# Editing a minibinder against a Bartonella DUF2190 protein

The target was a DUF2190 domain-containing protein from Bartonella, possibly just one domain of it.

Target sequence: MSTMILIKSFRAAAEISPYCIVAARTDGMVATASGKGDKLLGTAGSCGAKAGEMLDVGQCGWGEVMCGGNISFGDCLTSDAKGHAIKAEVADRTIGIAMSDGSAGDVISFKIN

Starting binder sequence: MDIDALAKAAAKAIENGDKRQAIKLIKQLIDAYKEEAKKASKKEKPQYEMVIKNLEEIIKMLEQE

Co-folded model of the target and the binder:
């Protein structure tokens, strides 16, 4: 029996707090996302990363993310300026959909795109 | 039933560990999103389709538990 978990590892350009959304940099490193316009890759895990450390980012299944505002089950999720999840609007880049309700400061599960 | 009410009910069923009820409600939610997608503008339609796909995958995850 096998359980397929796809994870990609990226070098952190700076310290990344737990459960933050991370974005690709042009140099191939990752940083905390600064907003919905960034190239959103997924989320940091419960440990985050120190500058220069390798960060594992989930690519399928589900993950966890810190909410930056009110979230309802099924909402498409994008990033606020702090790398926290907010409800995506039409045409926003998204990381997945919420698997629970949440409010600012909550950590919720989400289904990875 | 409207999307907001179905989403709230599905979230509660998941929180309570009631997998059968959660799956039933998510299937109804998928149907509601499909109806909205028919009425959606070309700009809105891809987001509805993404939500539907992800909800279908959530059902599969729940069925495996």
């Amino acid at each position: 029996m096998s359980t397929m978990i796809l994870i990609k590892s990226f070098r952190a350009a700076a310290e990344i707090s737990p459960y933050c959304i991370v974005a690709a940099r042009t140099d191939g490193m990752v940083a905390t996302a600064s907003g919905k316009g960034d190239k959103l890759l997924g989320t940091a895990g419960s440990c985050g990363a120190k500058a220069g450390e390798m960060l594992d980012v989930g690519q399928c299944g589900w993950g966890e993310v810190m909410c930056g505002g009110n979230i309802s089950f099924g909402d498409c999720l994008t990033s606020d300026a702090k790398g926290h999840a907010i409800k995506a609007e039409v045409a926003d880049r998204t990381i997945g959909i919420a698997m629970s309700d949440g409010s600012a400061g909550d950590v919720i599960s989400f289904k990875i795109n | 039933m409207d999307i907001d009410a179905l989403a709230k009910a599905a979230a509660k069923a998941i929180e309570n560990g009631d997998k059968r009820q959660a799956i039933k409600l998510i299937k109804q939610l998928i149907d509601a999103y499909k109806e909205e997608a028919k009425k959606a503008s070309k700009k809105e339609k891809p987001q509805y389709e993404m939500v539907i796909k992800n909800l279908e995958e959530i059902i599969k995850m729940l069925e495996q538990e």

All structures and binding effects described here were computed; none were measured.

## Step 1: V51K/L62F

V51K/L62F, in the binder's third helix, gave a better predicted binder and became the current lead. V51 had only grazed the target. K51 formed a salt bridge with target D75, hydrogen-bonded to the backbone of F73 and lay against G74. Where L62 had lacked a stable contact, the larger F62 reached target W62 and M99. Either edit could have supplied the gain.

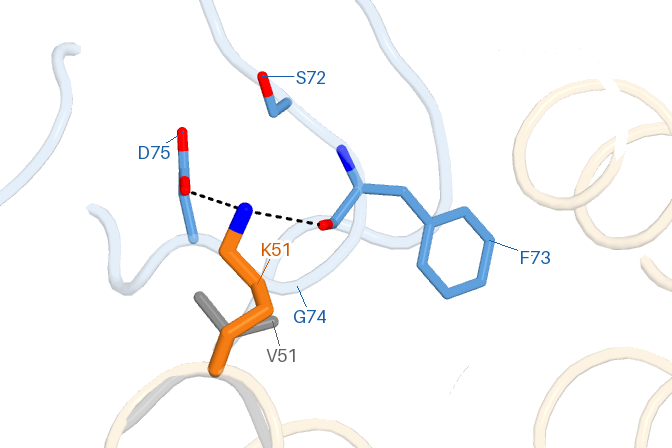
V51K near target S72, F73, G74 and D75, with the old binder laid onto the new pose, the old side chain gray, the new one orange and target residues blue. These views use one predicted model apiece and draw its polar contacts as dashes; the text follows the consensus of the predictions, so the two can differ.

## Step 2: K51M/N54D

Predicted binding was far weaker with K51M/N54D, and the binder could not be placed reliably. In the current lead, these third-helix residues hydrogen-bonded to the target backbone at F73 and G74. Neither new side chain can donate such a bond, and methionine cannot form the salt bridge with target D75, which may explain the loss.

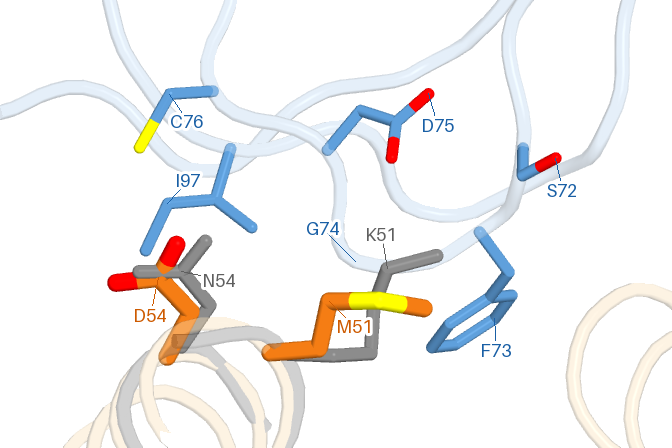
K51M/N54D laid onto the earlier pose, near target F73, G74, D75 and I97.

## Step 3: L29K/M61R

L29K/M61R was expected to hurt badly, and yielded no dependable pose. Binder L29, in the second helix, had rested on target F73, while M61 nestled among target G61, W62, M99 and K111. Both edits put positive charge into largely nonpolar packing, and the arginine may also have been repelled by K111.

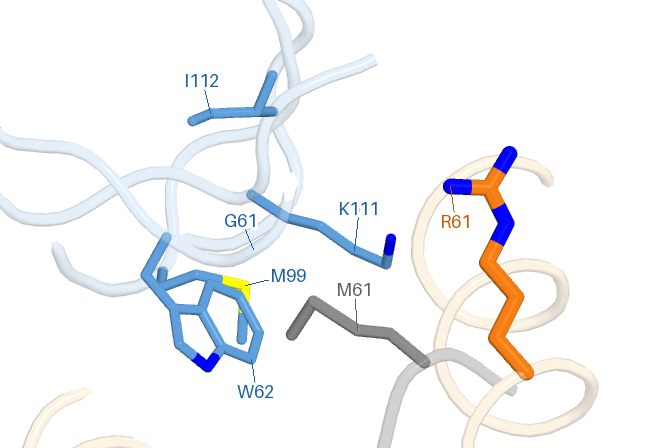
M61R with target G61, W62, M99 and K111.

## Step 4: A11P/I14L

The first-helix pair A11P/I14L made a much poorer predicted binder. P11 kept alanine's contacts with target F73 and S100, but L14 only brushed F73 and M99, where isoleucine had packed. Binder A7 also lost target F73, and I58 lost K111. Proline tends to distort helices, so both the backbone and the side-chain fit may have suffered.

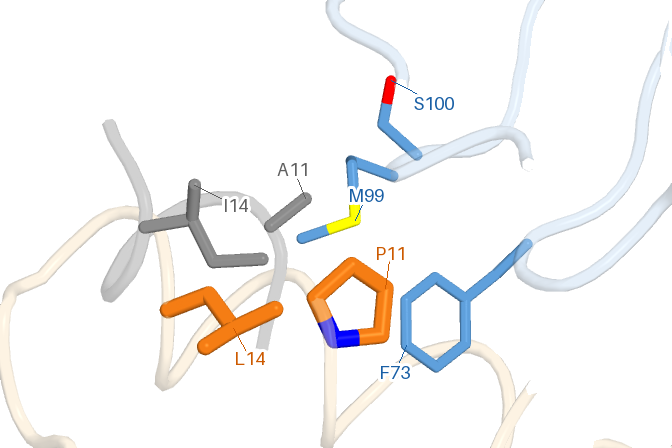
A11P/I14L beside target F73, M99 and S100.

## Step 5: E57R/M61L

E57R/M61L was expected to reduce affinity sharply. Binder E57 had lain against target I97 and K111, whereas arginine merely skimmed I97 and N113. L61 retained target K111 but gave up methionine's contacts with G61, W62 and M99. Binder K51 also lost its hydrogen bond, suggesting that the third helix sat less well overall.

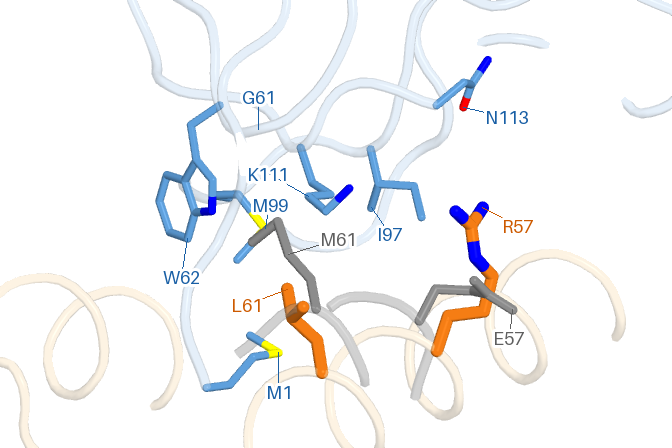
E57R/M61L among target W62, I97, M99, K111 and N113.

## Step 6: L29G/K51R

With L29G/K51R, predicted binding was weaker. Lacking a side chain, G29 scarcely reached target F73, and binder A10 and A11 lost that ring too. R51 kept the salt bridge to target D75, but hydrogen-bonded to S72 instead of F73 and approached the positive K87. New contacts elsewhere, including a hydrogen bond from binder Y33 to the F73 backbone, apparently did not compensate.

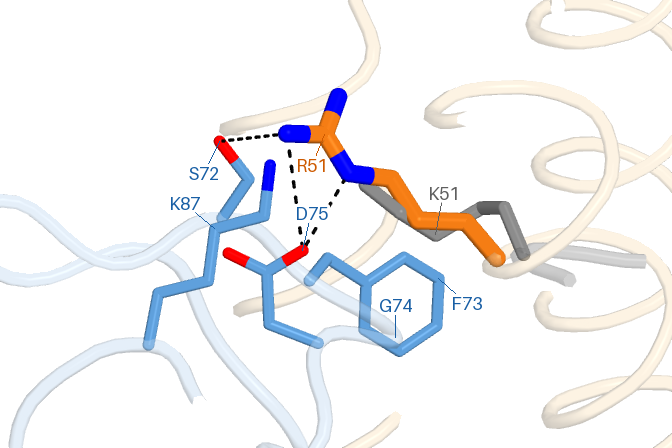
K51R near target S72, F73, D75 and K87.

## Step 7: A10D

The single first-helix edit A10D was expected to hurt. Aspartate still touched target F73, as alanine had, but neighboring binder A11 no longer did. A carboxylate is costly to withdraw from water, and a phenyl ring probably offered little in return.

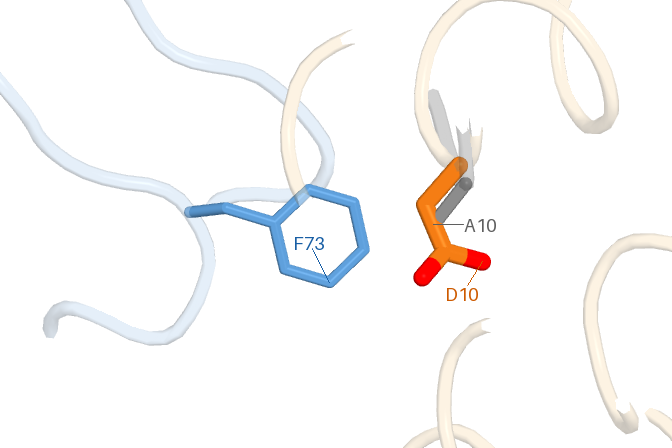
A10D beside target F73.

## Step 8: K19Y/L55E

K19Y/L55E produced a far poorer predicted binder. In the second helix, Y19 reached target W62, where lysine had made no lasting contact. In the third, E55 took over leucine's place against target F73. Burying a charge beside that ring seems the likelier cause, as in step 7, although the edits were not tried separately.

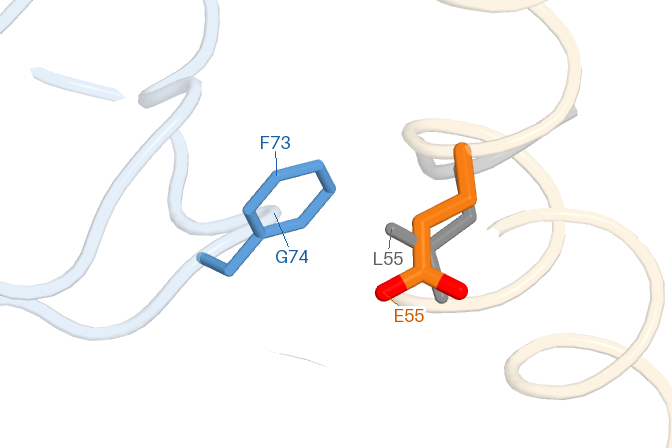
L55E next to target F73 and G74.

## Step 9: L29M

L29M was expected to enhance affinity and was carried into the current lead. Both leucine and methionine packed against target F73, so the contacts alone do not explain the gain. The unbranched, flexible methionine may have fitted the ring more closely while keeping its surroundings nonpolar.

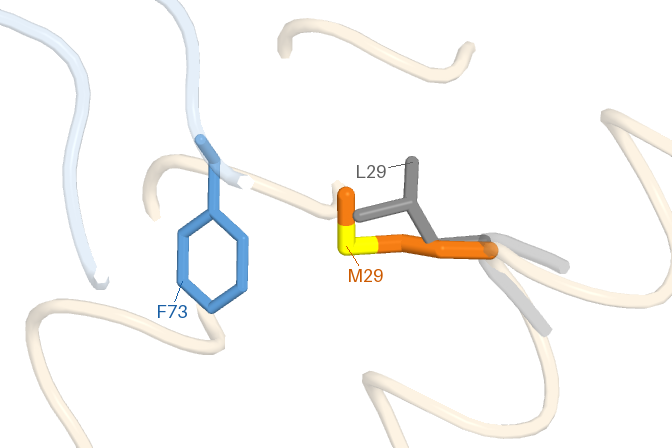
L29M alongside target F73.

## Step 10: A11K/E65Q

Predicted binding grew stronger with A11K/E65Q, and both edits joined the current lead. K11 kept alanine's contact with target S100 but not with F73. At the binder's C-terminus, E65 had grazed target S2 and T3, and Q65 touched M1 and G61 just as lightly. The pair made the binder more positive, but these contacts offer no clear reason for the improvement.

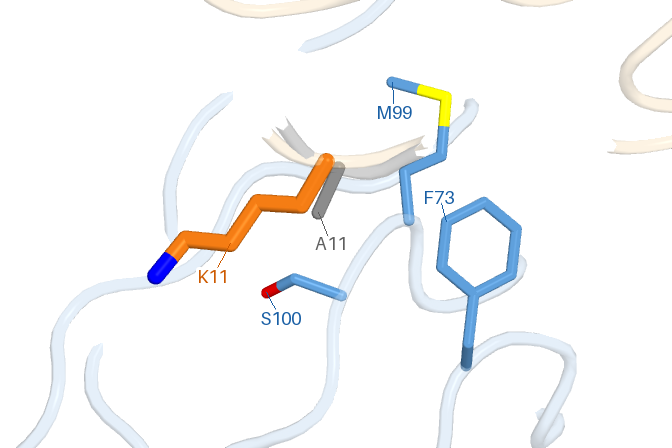
A11K near target F73, M99 and S100.

## Step 11: F62L/Q65S

F62L/Q65S left predicted binding about the same, so the current lead stayed. L62 held on to target W62 but not M99, and S65 made no consistent contact. The aromatic ring at binder position 62 thus looked dispensable, hinting that V51K had mattered more in step 1.

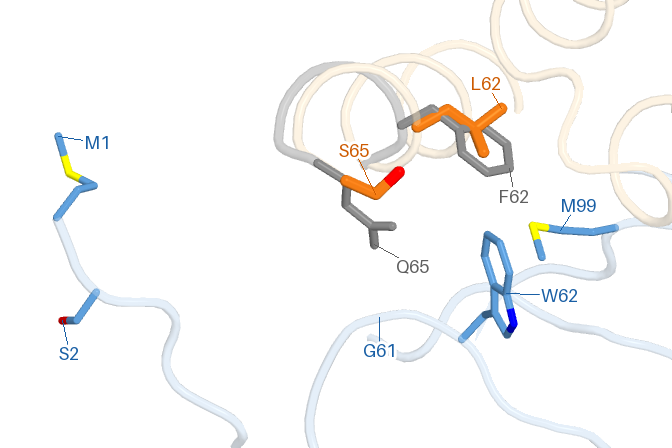
F62L/Q65S with target M1, G61, W62 and M99.

## Step 12: A7S/I58T

A7S/I58T was expected to reduce affinity greatly, and no trustworthy pose emerged. Binder A7 had sat against target F73, while I58 spanned I97, M99 and K111 from the third helix. Each edit introduced a hydroxyl into a nonpolar contact, and threonine is also smaller than isoleucine, so both patches may have weakened at once.

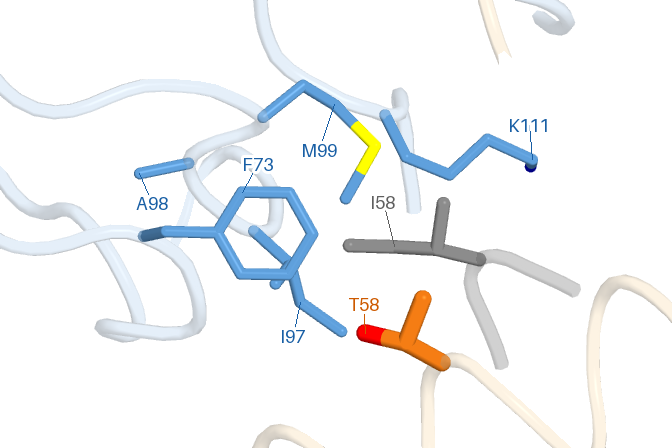
I58T among target F73, I97, M99 and K111.

## Step 13: M29L/Q65I

The M29L/Q65I variant was a much poorer predicted binder. L29 still met target F73, and I65 settled on T3 in place of glutamine's faint contacts. Binder K11 left target S100 for F73 and a salt bridge with D101, while A7 lost F73. Undoing step 9 probably contributed, but the isoleucine's share remains unclear.

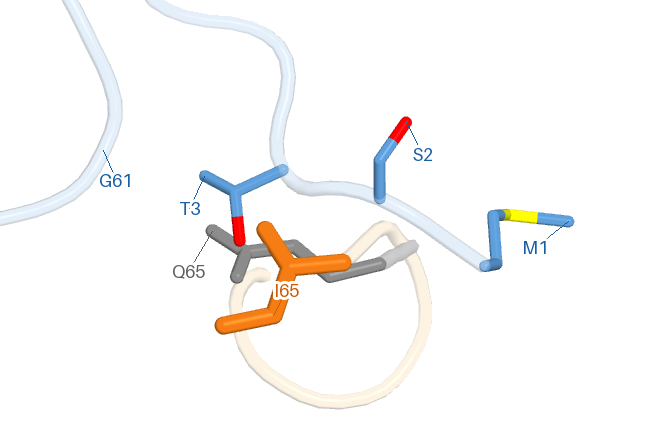
Q65I near target M1, S2, T3 and G61.

## Step 14: E57L

E57L was expected neither to help nor to hurt appreciably, and was not kept. Leucine lay against target I97 and K111 just as glutamate had. This suggests that the binder did not need a negative charge here, despite the nearby lysine.

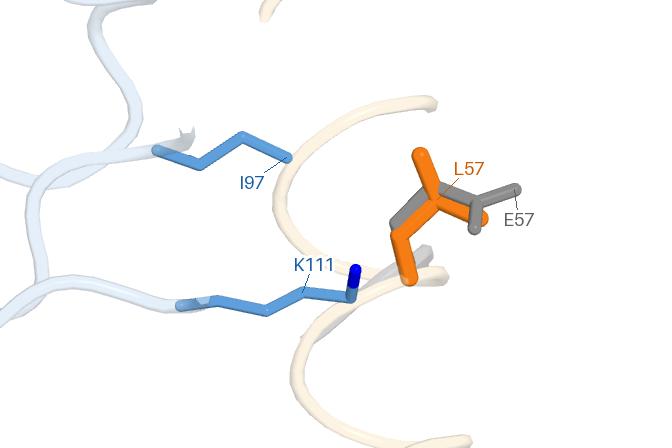
E57L beside target I97 and K111.

## Step 15: K11I/L55Y

Predicted binding weakened with K11I/L55Y. I11 added target F73 to the existing S100 contact, and Y55 kept leucine's packing on F73 while hydrogen-bonding to its backbone and reaching G74. However, binder A7 lost target F73 and I14 lost M99. Extra bulk around the ring may have displaced the first helix.

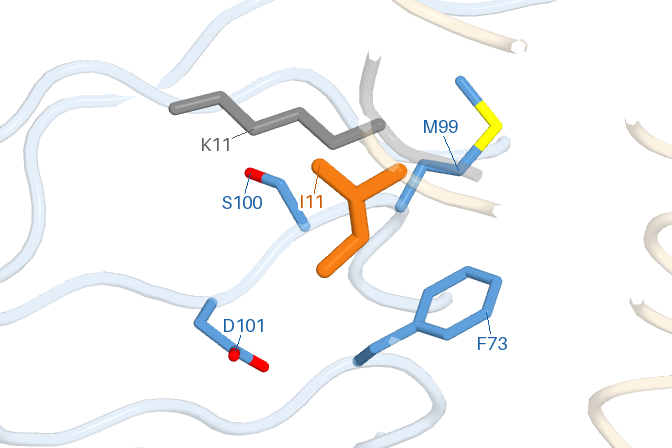
K11I with target F73, M99, S100 and D101.

## Step 16: N54D/E57D

N54D/E57D was expected to hurt severely, leaving the binder without a reliable pose. N54 had hydrogen-bonded to the backbone of target G74 and touched I97. Aspartate cannot donate that bond and would bring negative charge near target D75, while the shortened D57 might fall short of I97 and K111. Step 2 also included N54D, making it a suspect, though it was never tried alone.

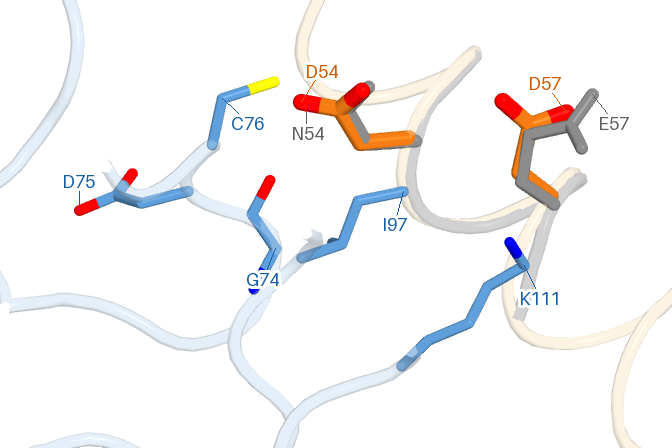
N54D/E57D laid onto the earlier pose, near target G74, D75, I97 and K111.

## Step 17: K11A/E57Q

K11A/E57Q made little difference to predicted affinity, and the current lead was retained. A11 regained target F73 while keeping S100, and Q57 preserved glutamate's contacts with I97 and K111. Lysine at binder position 11 therefore seemed inessential, leaving the source of step 10's gain unresolved.

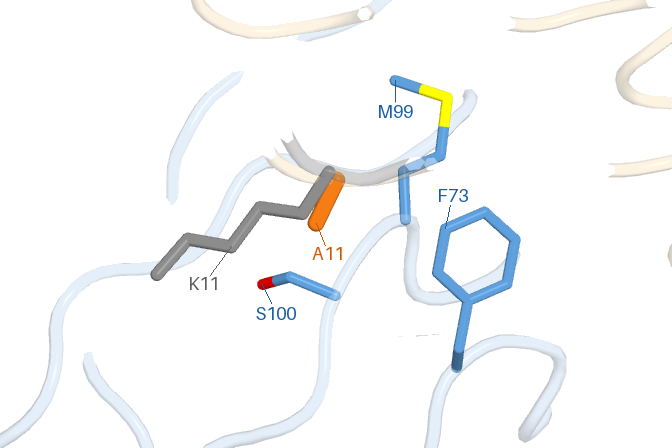
K11A near target F73, M99 and S100.

## The final design: A11K/L29M/V51K/L62F/E65Q

The best design overall came from step 10 and was a far better predicted binder than the starting one.

Final binder sequence: MDIDALAKAAKKAIENGDKRQAIKLIKQMIDAYKEEAKKASKKEKPQYEMKIKNLEEIIKMFEQQ

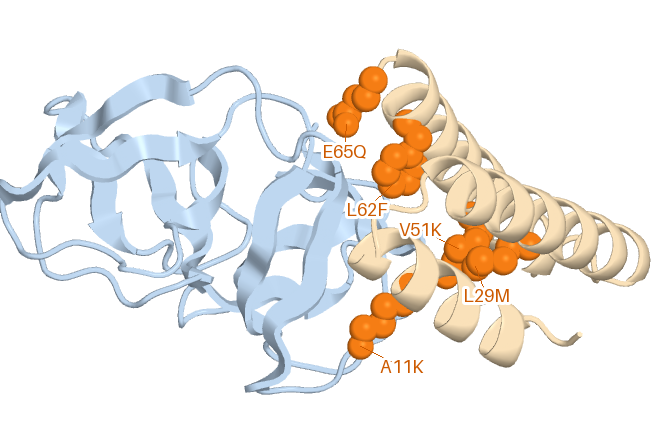
The final complex, with the target pale blue, the binder pale orange and the side chains that differ from the start as orange spheres.

## What this target wants from a binder

The predictions favor a snug, nonpolar pocket around target F73, built from binder A7, A10, I14, I26, M29 and L55 across all three helices. Methionine was preferred to leucine at position 29. Designs that put a charge at 10, 29 or 55, glycine at 29 or tyrosine at 55 all fared worse, though of these only A10D was tried alone.

Beside that pocket, they favor hydrogen-bond donors: binder K51 for the target's F73 backbone and D75 carboxylate, and N54 for the G74 backbone. Aspartate at 54 looks best avoided.

Over target W62, I97, M99 and K111, the favored side chains are hydrophobic, notably binder I58 and M61. Every pair that replaced either was predicted to bind far more weakly. There was more freedom at binder position 57 (glutamate, leucine or glutamine), 62 (phenylalanine or leucine) and 11 (lysine or alanine). Even there, the predictions advise caution with arginine or aspartate at 57 and proline or isoleucine at 11, each of which appeared only in a losing pair.